The binder covers a mostly helical surface of a DUF3791 domain-containing protein from Eubacteriales. This patch combines aromatic side chains, a stretch of small residues around a short loop, and a helix rich in acidic groups.

Target sequence: MTDTLAFKAFCFEAYKAEKNLNGREAMRIFKEYGVLDYLGKFYDVLHTTGREYMIEDIDKFIEARKRA

Starting antibody Fv: VH: EVQLVESGGGLVQPGGSLRLSCAASGFTLSSYIMHWVRQAPGKGLEWVASIRPSRGTIYYADSVKGRFTISADTSKNTAYLQMNSLRAEDTAVYYCARLPGPDSGGYSNGQYWGQGTLVTVSS VL: DIQMTQSPSSLSASVGDRVTITCRASQSIYFFLAWYQQKPGKAPKLLIYSASNLQSGVPSRFSGSRSGTDFTLTISSLQPEDFATYYCQQYYSSPYTFGQGTKVEIK

Modelled complex:
């Protein structure tokens, strides 16, 4: 598994757990808002922050896309 | 270009207070996560606190929780560490640091540290 | 809190030696591990982030690796400027604790 793919999988599981979602719900959100592409595009920065701050970055990205 | 300058250190008696400043230049403080890290003379590094000013997200080390307050004033591009009820074990050089983070214009990959400010807590 | 046990506490080595420093986390921290270099009177300098990623501007003789909760910093061929103290730090969960440090001295 590539480093980027492993990072995406970790973020998905961490987000799912933090939001108390099942896998179907979390994947729907990630697909609807393009979260996986975001994680890949900004990998070099996102994996350098603390776990709590990383989840906050995902939240900010989703919020910005909801207003589109 | 990017600089962090700590100030406000000095000699203070146990139970006293000090406010440390971390003046940032070359970047917008509210776009990043700022940290305070301290180092007692001859000892290792100890993480103290962090803040994301854009969301107000703050974490503290157990050793300072309830006594120290991290904050940021985005209009002055400055982070602060208010230290109350100081103890001898708080004696250290205090560093502020900026970690890499995403911003609206792209990546900023650099990690930057100030040169530190000395706090001495002694009778 | 997550404890970071760093070893050795100090070592002596010659220029050209391969140097290995280890850090063990008290629980899983995934990839949330950084390595820092610090010289006397100076602020720490980031070498490695996310366990194995080399920070921009850091020489390629530095590398990091992970096996479970064990993390390793390796200097493949020690240079004169590498004599310093090295710290690991976890940033998986606050408080973002450091290891106790490893002083690398000239033999």
């Amino acid at each position: 598994m590539t480093d980027t793919l492993a990072f995406k999988a970790f973020c998905f599981e961490a987000y799912k757990a933090e939001k108390n979602l099942n896998g179907r719900e979390a994947m729907r959100i990630f697909k609807e808002y393009g979260v996986l592409d975001y994680l890949g595009k900004f990998y070099d920065v996102l994996h350098t922050t603390g776990r709590e701050y990383m989840i906050e970055d995902i939240d900010k990205f989703i919020e910005a896309r909801k207003r589109a | 270009e990017v600089q962090l300058v700590e100030s406000g250190g000095g000699l203070v008696q146990p139970g006293g207070s000090l406010r440390l400043s971390c003046a940032a230049s070359g970047f917008t403080l509210s776009s990043y996560i700022m940290h305070w890290v301290r180092q007692a003379p001859g000892k290792g590094l100890e993480w103290v606190a962090s803040i994301r000013p854009s969301r107000g997200t703050i974490y503290y080390a157990d050793s300072v929780k309830g006594r120290f307050t991290i904050s940021a004033d985005t209009s002055k591009n400055t982070a602060y560490l208010q230290m109350n009820s100081l103890r001898a074990e708080d004696t250290a050089v205090y560093y502020c640091a900026r970690l890499p983070g995403p911003d609206s214009g792209g990546y900023s990959n650099g990690q930057y540290w100030g040169q530190g400010t000395l706090v001495t807590v002694s009778s | 809190d997550i404890q970071m046990t760093q070893s050795p506490s100090s070592l002596s080595a010659s220029v050209g030696d391969r140097v290995t420093i280890t850090c063990r986390a008290s629980q899983s921290i995934y990839f949330f591990l950084a390595w820092y270099q610090q010289k006397p009177g100076k602020a720490p300098k980031l070498l490695i982030y996310s366990a194995s990623n080399l920070q921009s501007g850091v020489p390629s003789r530095f590398s990091g690796s992970r096996s479970g909760t064990d993390f390793t910093l390796t200097i493949s061929s020690l240079q004169p400027e590498d004599f310093a103290t090295y710290y690991c730090q976890q940033y998986y969960s606050s408080p973002y604790t450091f290891g106790q440090g490893t002083k690398v001295e000239i033999k």

Antibody residues carry HC for the heavy chain or LC for the light chain and are numbered sequentially along each; residues without a prefix belong to the target. All structures and effects on binding are computed estimates that have not been tested by experiment. Each candidate is built on and compared with the working design, the best one so far.

How does HC p.Arg52Lys / HC p.Pro102Asn / LC p.Ser93Lys compare with the starting design? It ranks lower and cannot be placed reliably on the target. HC Arg52 forms salt bridges with Glu56 and Asp57 and hydrogen-bonds to the Tyr53 backbone, a network that lysine may not reproduce despite its matching charge. The other swaps put a polar group beside Val45 and a positive charge near Arg51, so either could contribute.

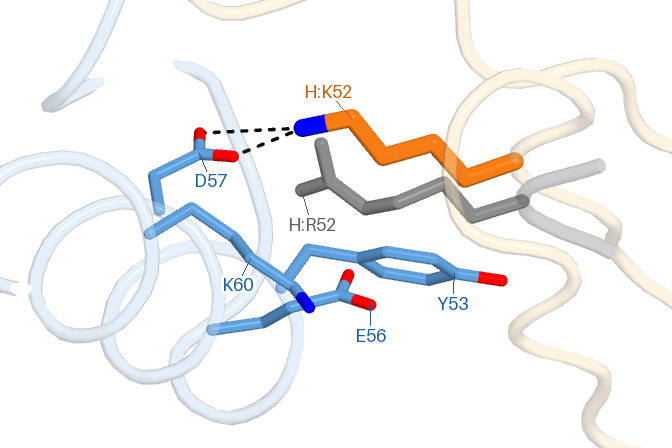
HC p.Arg52Lys is shown with Tyr53, Glu56, Asp57 and Lys60, with the old side chain gray, the new one orange and target residues blue. Here and below, any dashes link polar atoms that lie close in one sampled model; only those that persist from model to model count as bonds in the text.

What follows from LC p.Tyr91Gln / LC p.Ser94Asp / LC p.Tyr96Phe? The candidate scores far below the working design, and its binding geometry is uncertain. LC Tyr91 lies against Thr48, Thr49 and Gly50, while the LC Ser94 backbone and LC Tyr96 hydroxyl hydrogen-bond to Glu52. Removing that hydroxyl and adding a negative charge nearby probably makes CDR-L3 a poor host for the target's glutamate.

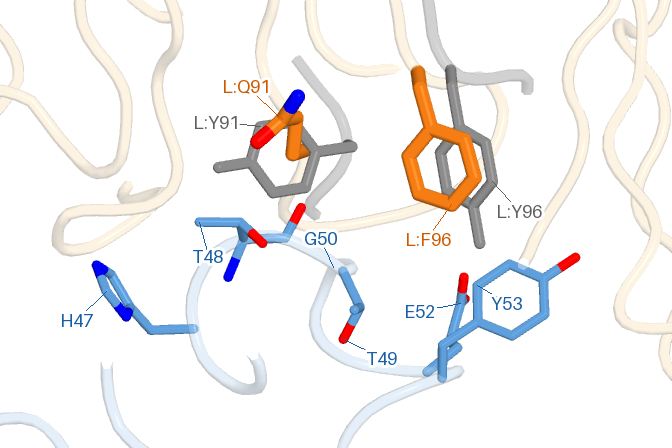
LC p.Tyr91Gln / LC p.Tyr96Phe appears with His47 through Gly50, Glu52 and Tyr53.

Is HC p.Ile33Ser / HC p.Ser50Trp / LC p.Tyr30Gly expected to help or hurt? It is expected to hurt greatly, and no dependable complex emerges. HC Ile33 and HC Ser50 both touch Tyr53, the serine also through a hydrogen bond. Shrinking one and enlarging the other could deform the space around that ring, while glycine removes the LC side chain that meets Phe10.

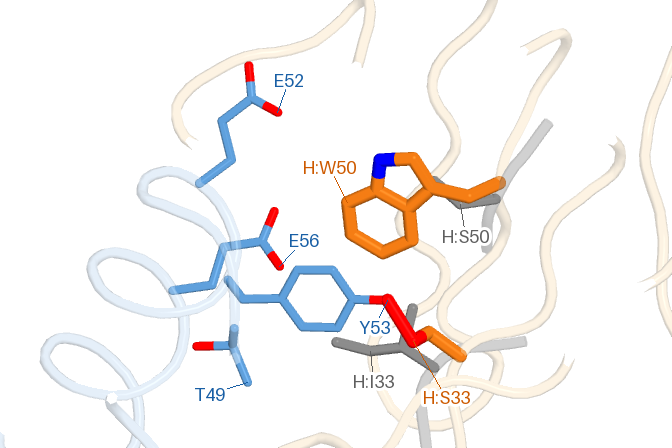
HC p.Ile33Ser / HC p.Ser50Trp is drawn with Thr49, Glu52, Tyr53 and Glu56.

Where does HC p.Arg55Asn / HC p.Tyr59Thr rank? It ranks much lower, with no settled placement. In CDR-H2, HC Arg55 pairs with Glu56 and Glu63, and HC Tyr59 rests against Glu52 and Tyr53. Asparagine lacks the charge and threonine the broad ring, so the loop likely fits the acidic helix less well.

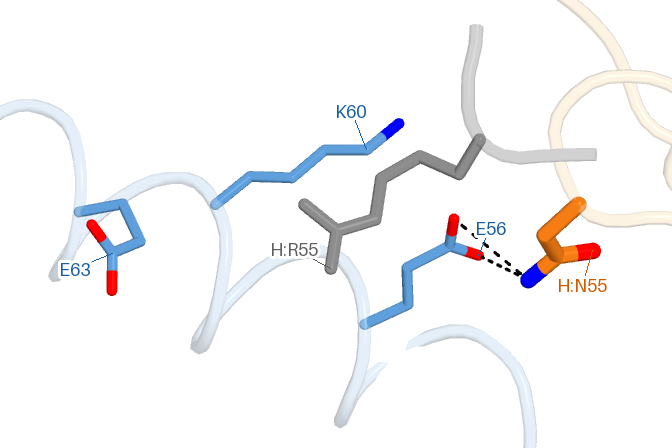
HC p.Arg55Asn is shown beside Glu56, Lys60 and Glu63.

How does HC p.Ile51Leu / HC p.Pro102Val / LC p.Phe31Trp fare? It ranks higher and becomes the working design. LC Trp31 keeps the contact with Phe7 and Phe10 using a larger ring, HC Val102 still meets Val45, and HC Leu51 remains at the margin of Tyr53. Better nonpolar fit may outweigh losses elsewhere, including the HC Arg55 salt bridge to Glu56 and the LC Tyr91 backbone bond to Arg51. No single swap can be credited.

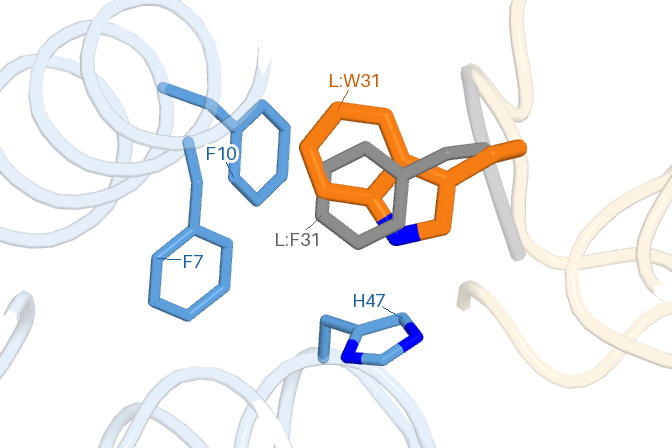
LC p.Phe31Trp appears with Phe7, Phe10 and His47.

What is predicted for HC p.Arg52Asn / HC p.Tyr59His? This candidate is expected to be a far weaker binder, and its position on the target is unresolved. Short, neutral asparagine cannot replace the salt bridges from HC Arg52 to Glu56 and Asp57. Histidine also offers Glu52 and Tyr53 less surface than HC Tyr59, which may add to the loss.

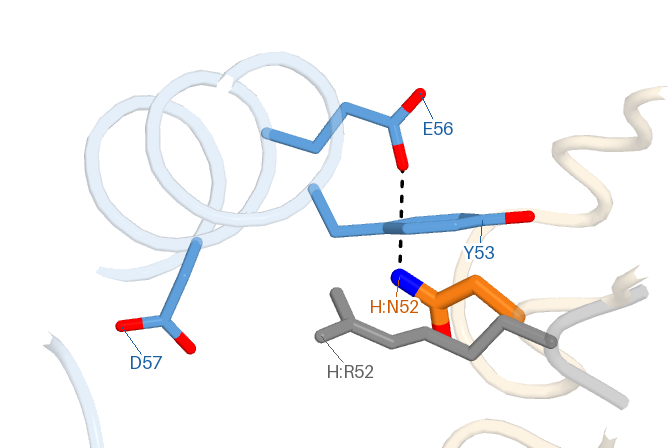
HC p.Arg52Asn is drawn with Tyr53, Glu56 and Asp57.

Does HC p.Val102Ile / LC p.Phe32Asp / LC p.Ser93Asn score above or below the working design? It scores far below, without a trustworthy bound structure. LC Phe32 nestles against Phe10 and the stretch from Thr49 to Arg51, where aspartate would lose aromatic contact and might bury a charge. The swaps near Val45 and Glu52 look milder, but their effects are not separated.

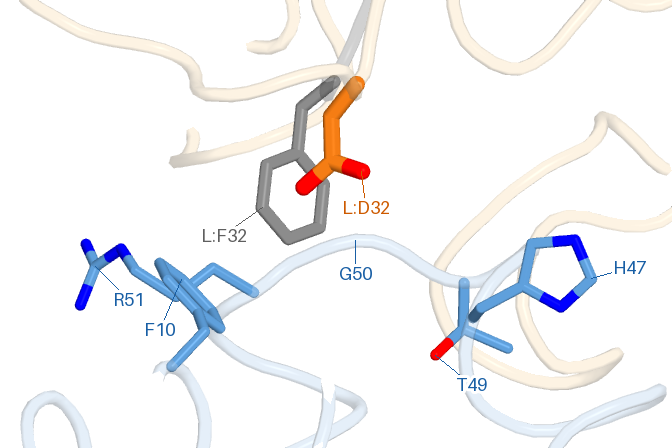
LC p.Phe32Asp is overlaid on the earlier design's pose, with Phe10, His47 and Thr49 through Arg51.

What happens with HC p.Ile33Leu / LC p.Ser94Gln / LC p.Tyr96Phe? The swaps are expected to hurt badly, and the new contacts cannot be assigned. LC Ser94 now bonds to Glu52 through both backbone and side chain, alongside LC Tyr96. Glutamine may be too long for this arrangement, and phenylalanine has no hydroxyl to donate. Leucine could also alter the fit that HC Ile33 has against Tyr53.

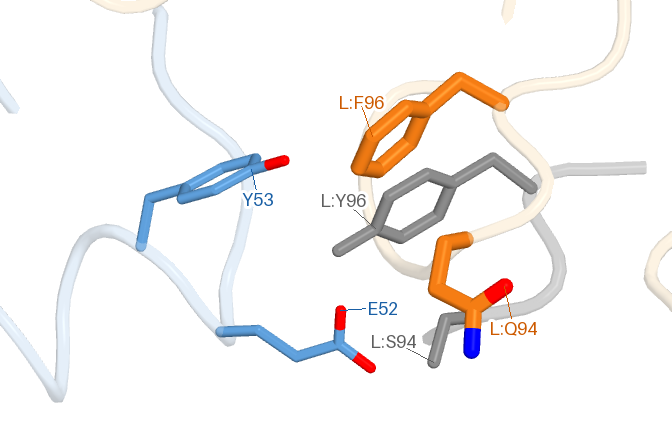
LC p.Ser94Gln / LC p.Tyr96Phe is shown with Glu52 and Tyr53.

How does HC p.Ile33Asp / HC p.Ser50Asn / LC p.Tyr92His rank? It ranks far lower and finds no convincing orientation. The HC swaps bring a charge and a bulkier polar group to Tyr53, whose ring probably prefers the existing isoleucine and serine. LC Tyr92 lies against Phe10 and Arg51, which the smaller histidine may cover less well.

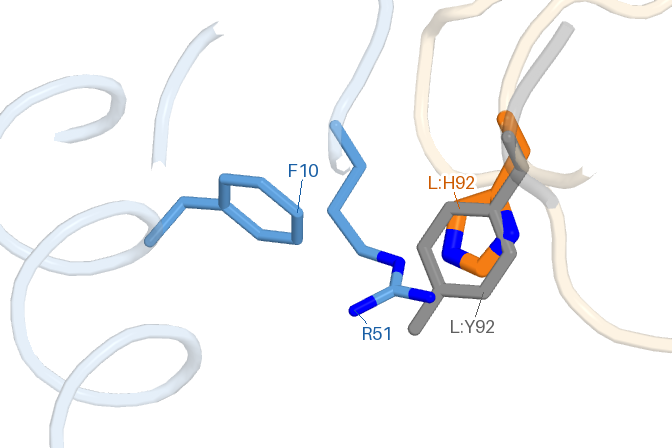
LC p.Tyr92His appears beside Phe10 and Arg51.

What is the effect of LC p.Asn53Asp / LC p.Tyr91Asn? The candidate is expected to be a stronger binder, and both swaps are kept. LC Asp53 turns a glancing contact with His47 into a hydrogen bond. LC Asn91 gives up the tyrosine's contact with Thr49 but stays against Gly50, bonds to the Thr48 backbone and restores the backbone bond with Arg51. A short amide plausibly suits this accessible main chain. Elsewhere, HC Ile33 regains Thr49 and HC Tyr107 bonds to the Asp44 backbone.

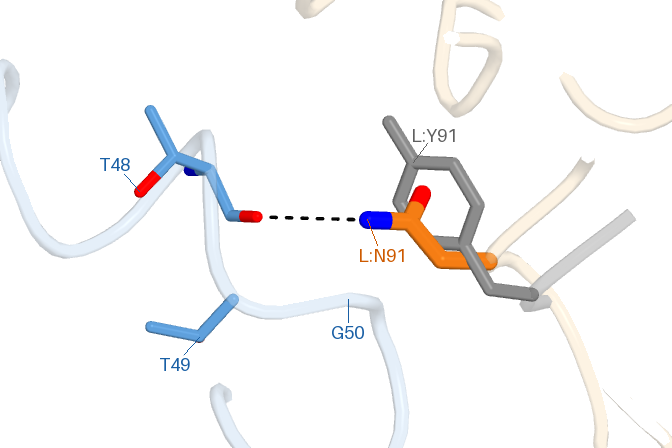
LC p.Tyr91Asn is drawn with Thr48, Thr49 and Gly50.

Where does HC p.Leu29Ile / HC p.Gln111Gly fall in the ranking? It scores below the working design. Neither position makes lasting contact with the target, before or after. However, HC Ile33 loses Thr49 and HC Tyr107 loses Asp44, even as HC Arg52 gains a bond to the Tyr53 backbone. This suggests an indirect effect on loop shape.

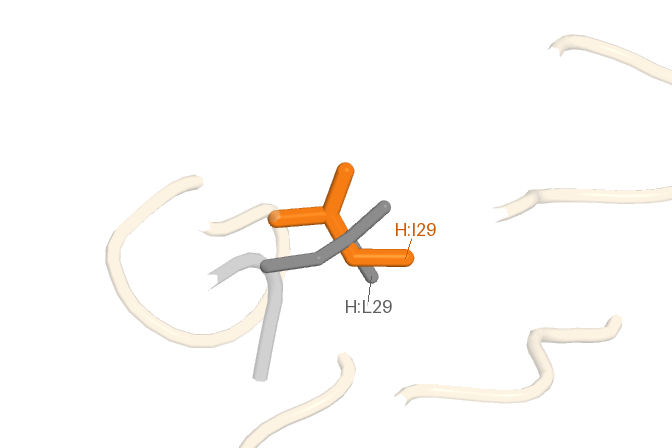
HC p.Leu29Ile is shown with no target residue close enough to draw.

And what of HC p.Leu29Ile / HC p.Gln111Gly / LC p.Ser52Thr? This combination ranks far lower than the working design. None of the swapped residues steadily touches the target, and the same HC contacts with Thr49 and Asp44 disappear. The contacts do not explain why adding the LC swap deepens the drop.

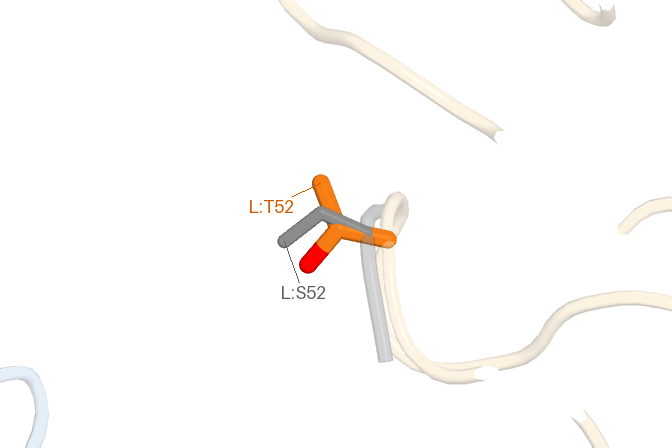
LC p.Ser52Thr is shown with no target residue within drawing range.

Is HC p.Ile58Val / LC p.Ser94Tyr expected to give a stronger or weaker binder? A much weaker one is predicted, with no reliable placement. HC Ile58 only brushes Tyr53, whereas LC Ser94 hydrogen-bonds directly to Glu52. Crowding by the large tyrosine ring is the likelier cause, consistent with the poor showing of the candidates carrying aspartate or glutamine there.

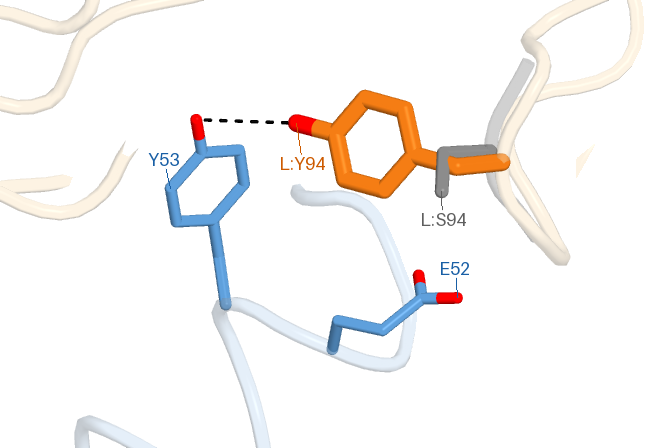
LC p.Ser94Tyr appears with Glu52 and Tyr53.

How does HC p.Leu99Gly / HC p.Gln111Gly / LC p.Ser52Thr score? It scores above the working design and replaces it. HC Leu99 only grazes Thr49, and none of the new residues steadily contacts the target. Yet HC Pro100 now settles against Thr48 and Thr49, and HC Arg55 pairs with Asp57, although hydrogen bonds from HC Ser50 to Tyr53 and HC Tyr107 to Asp44 are lost. The glycines may let CDR-H3 reshape. Two of these swaps also occur in a much lower-ranking candidate, so context appears to matter.

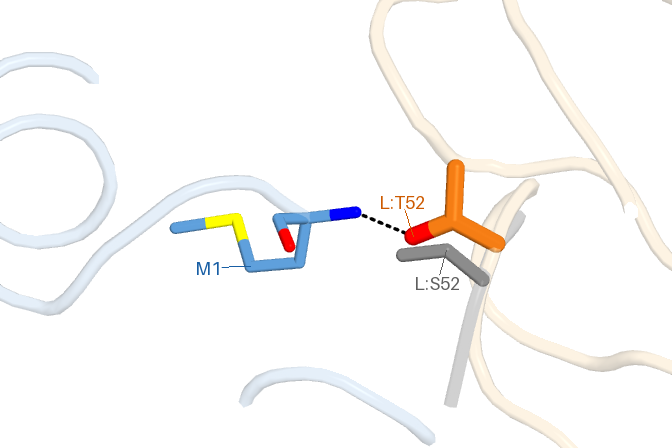
LC p.Ser52Thr is drawn with Met1 of the target.

What comes of HC p.Tyr107Gln / LC p.Tyr30His / LC p.Ser93Arg? These swaps are expected to hurt considerably. HC Tyr107 covers Asp44 and Val45 and hydrogen-bonds to Thr48, whereas glutamine scarcely reaches Val45. LC His30 retains contact with Phe10, and LC Arg93 only skims Glu52, forming no salt bridge. Loss of the HC ring is the most apparent explanation, though HC Arg55 also lets go of Asp57.

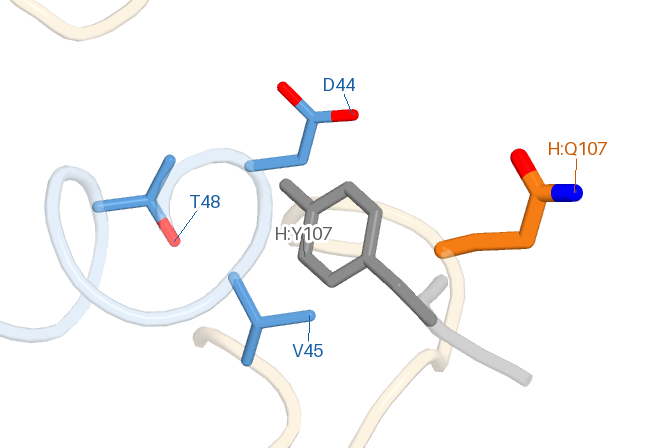
HC p.Tyr107Gln is shown with Asp44, Val45 and Thr48.

Does HC p.Arg52Asn / LC p.Phe32Asn / LC p.Ser93Tyr rank higher or lower? It ranks far lower, leaving the complex poorly defined. The asparagines remove both the HC Arg52 charge facing Glu56 and Asp57 and the LC Phe32 ring against Phe10, Gly50 and Arg51. Disturbing both regions probably costs more than a tyrosine in place of the peripheral LC Ser93 could supply.

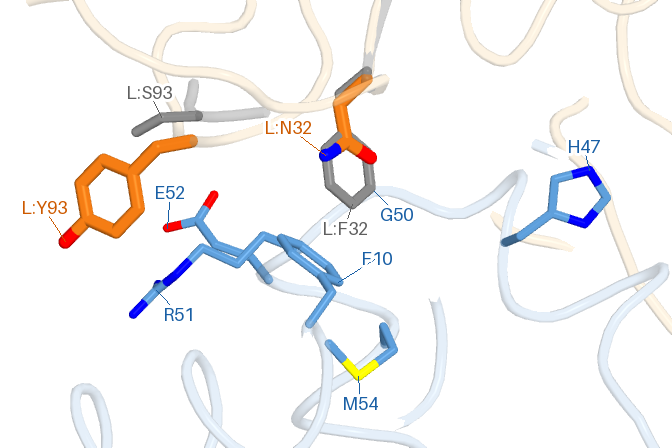
LC p.Phe32Asn / LC p.Ser93Tyr appears with Phe10, His47, Gly50 through Glu52, and Met54.

What does LC p.Thr52Ser / LC p.Asp53Asn do? The candidate ranks about level, so the working design stays. Both swaps restore starting residues: LC position 52 still lacks steady contact, and LC Asn53 loses the hydrogen bond to His47. That bond therefore seems dispensable here, hinting that LC Asn91 matters more to the earlier gain, although no candidate isolates it.

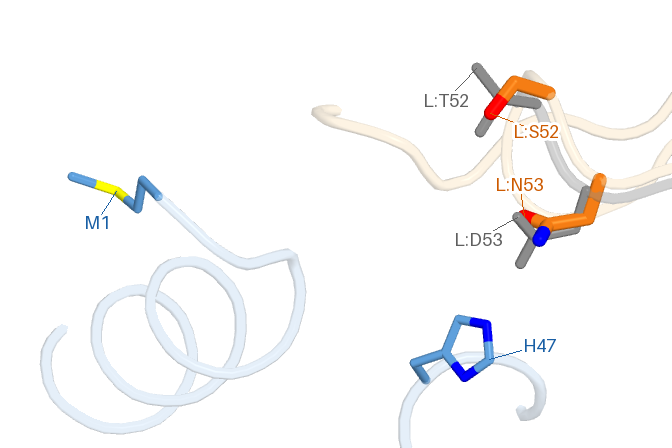
LC p.Thr52Ser / LC p.Asp53Asn is drawn with Met1 and His47.

How does HC p.Ser50Gln / LC p.Phe32Tyr / LC p.Tyr49Thr compare? It scores far below the working design and yields no credible binding arrangement. Glutamine may crowd Tyr53 where HC Ser50 fits, and a hydroxyl added to LC Phe32 may lack room beside Phe10, Gly50 and Arg51. Shortening the framework residue LC Tyr49 could also forfeit its contact with Thr48.

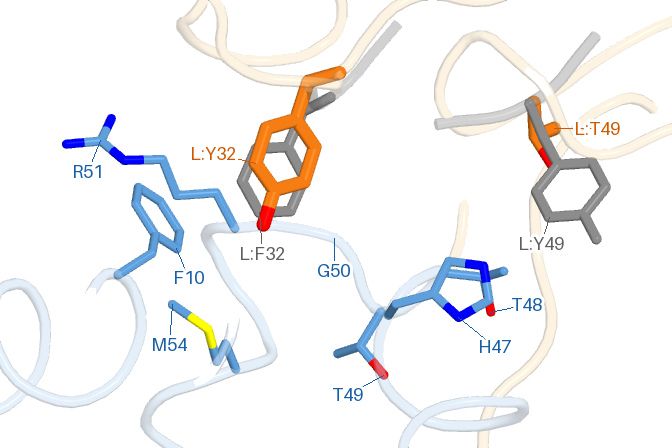
LC p.Phe32Tyr / LC p.Tyr49Thr is shown with Phe10, His47 through Arg51, and Met54.

The best design overall carries HC p.Ile51Leu / HC p.Leu99Gly / HC p.Pro102Val / HC p.Gln111Gly / LC p.Phe31Trp / LC p.Ser52Thr / LC p.Asn53Asp / LC p.Tyr91Asn. It ranks far higher than the start, and its interface is predicted with moderate confidence.

Final sequence: VH: EVQLVESGGGLVQPGGSLRLSCAASGFTLSSYIMHWVRQAPGKGLEWVASLRPSRGTIYYADSVKGRFTISADTSKNTAYLQMNSLRAEDTAVYYCARGPGVDSGGYSNGGYWGQGTLVTVSS VL: DIQMTQSPSSLSASVGDRVTITCRASQSIYWFLAWYQQKPGKAPKLLIYSATDLQSGVPSRFSGSRSGTDFTLTISSLQPEDFATYYCQQNYSSPYTFGQGTKVEIK

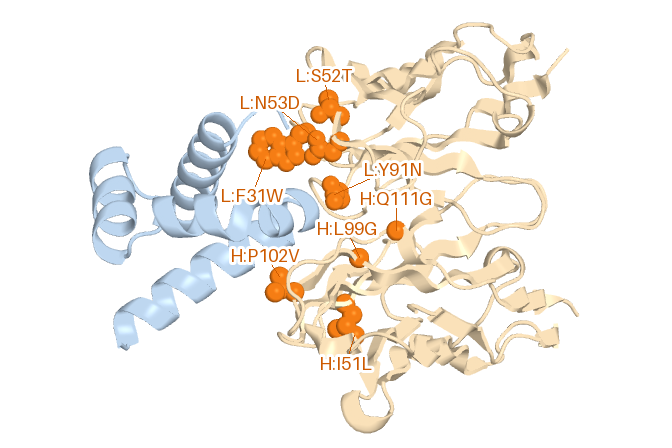
The whole final complex shows the target in pale blue, the binder in pale orange and side chains that differ from the start as orange spheres.

Against this target, the predictions favor aromatic side chains at LC positions 30, 31, 32 and 92 around Phe10, with LC Trp31 also reaching Phe7. Along the acidic helix, they favor HC Arg52 and HC Arg55 facing Glu56 and Asp57, and the hydroxyls of LC Ser94 and LC Tyr96 meeting Glu52. Tyr53 is best accommodated by nonpolar HC Ile33, small HC Ser50 and aromatic HC Tyr59. Between these regions, HC Pro100, HC Val102 and HC Tyr107 cover the surface around Val45 and Thr48, while compact LC Asn91 sits against Gly50.

The predictions argue against removing those arginines, enlarging HC Ser50 or LC Ser94, dropping the LC Tyr96 hydroxyl, or trading LC Phe32 or HC Tyr107 for smaller polar residues. Because the swaps come in groups, each preference is an inference, and even residues that never touch the target need judging in the context of the whole design.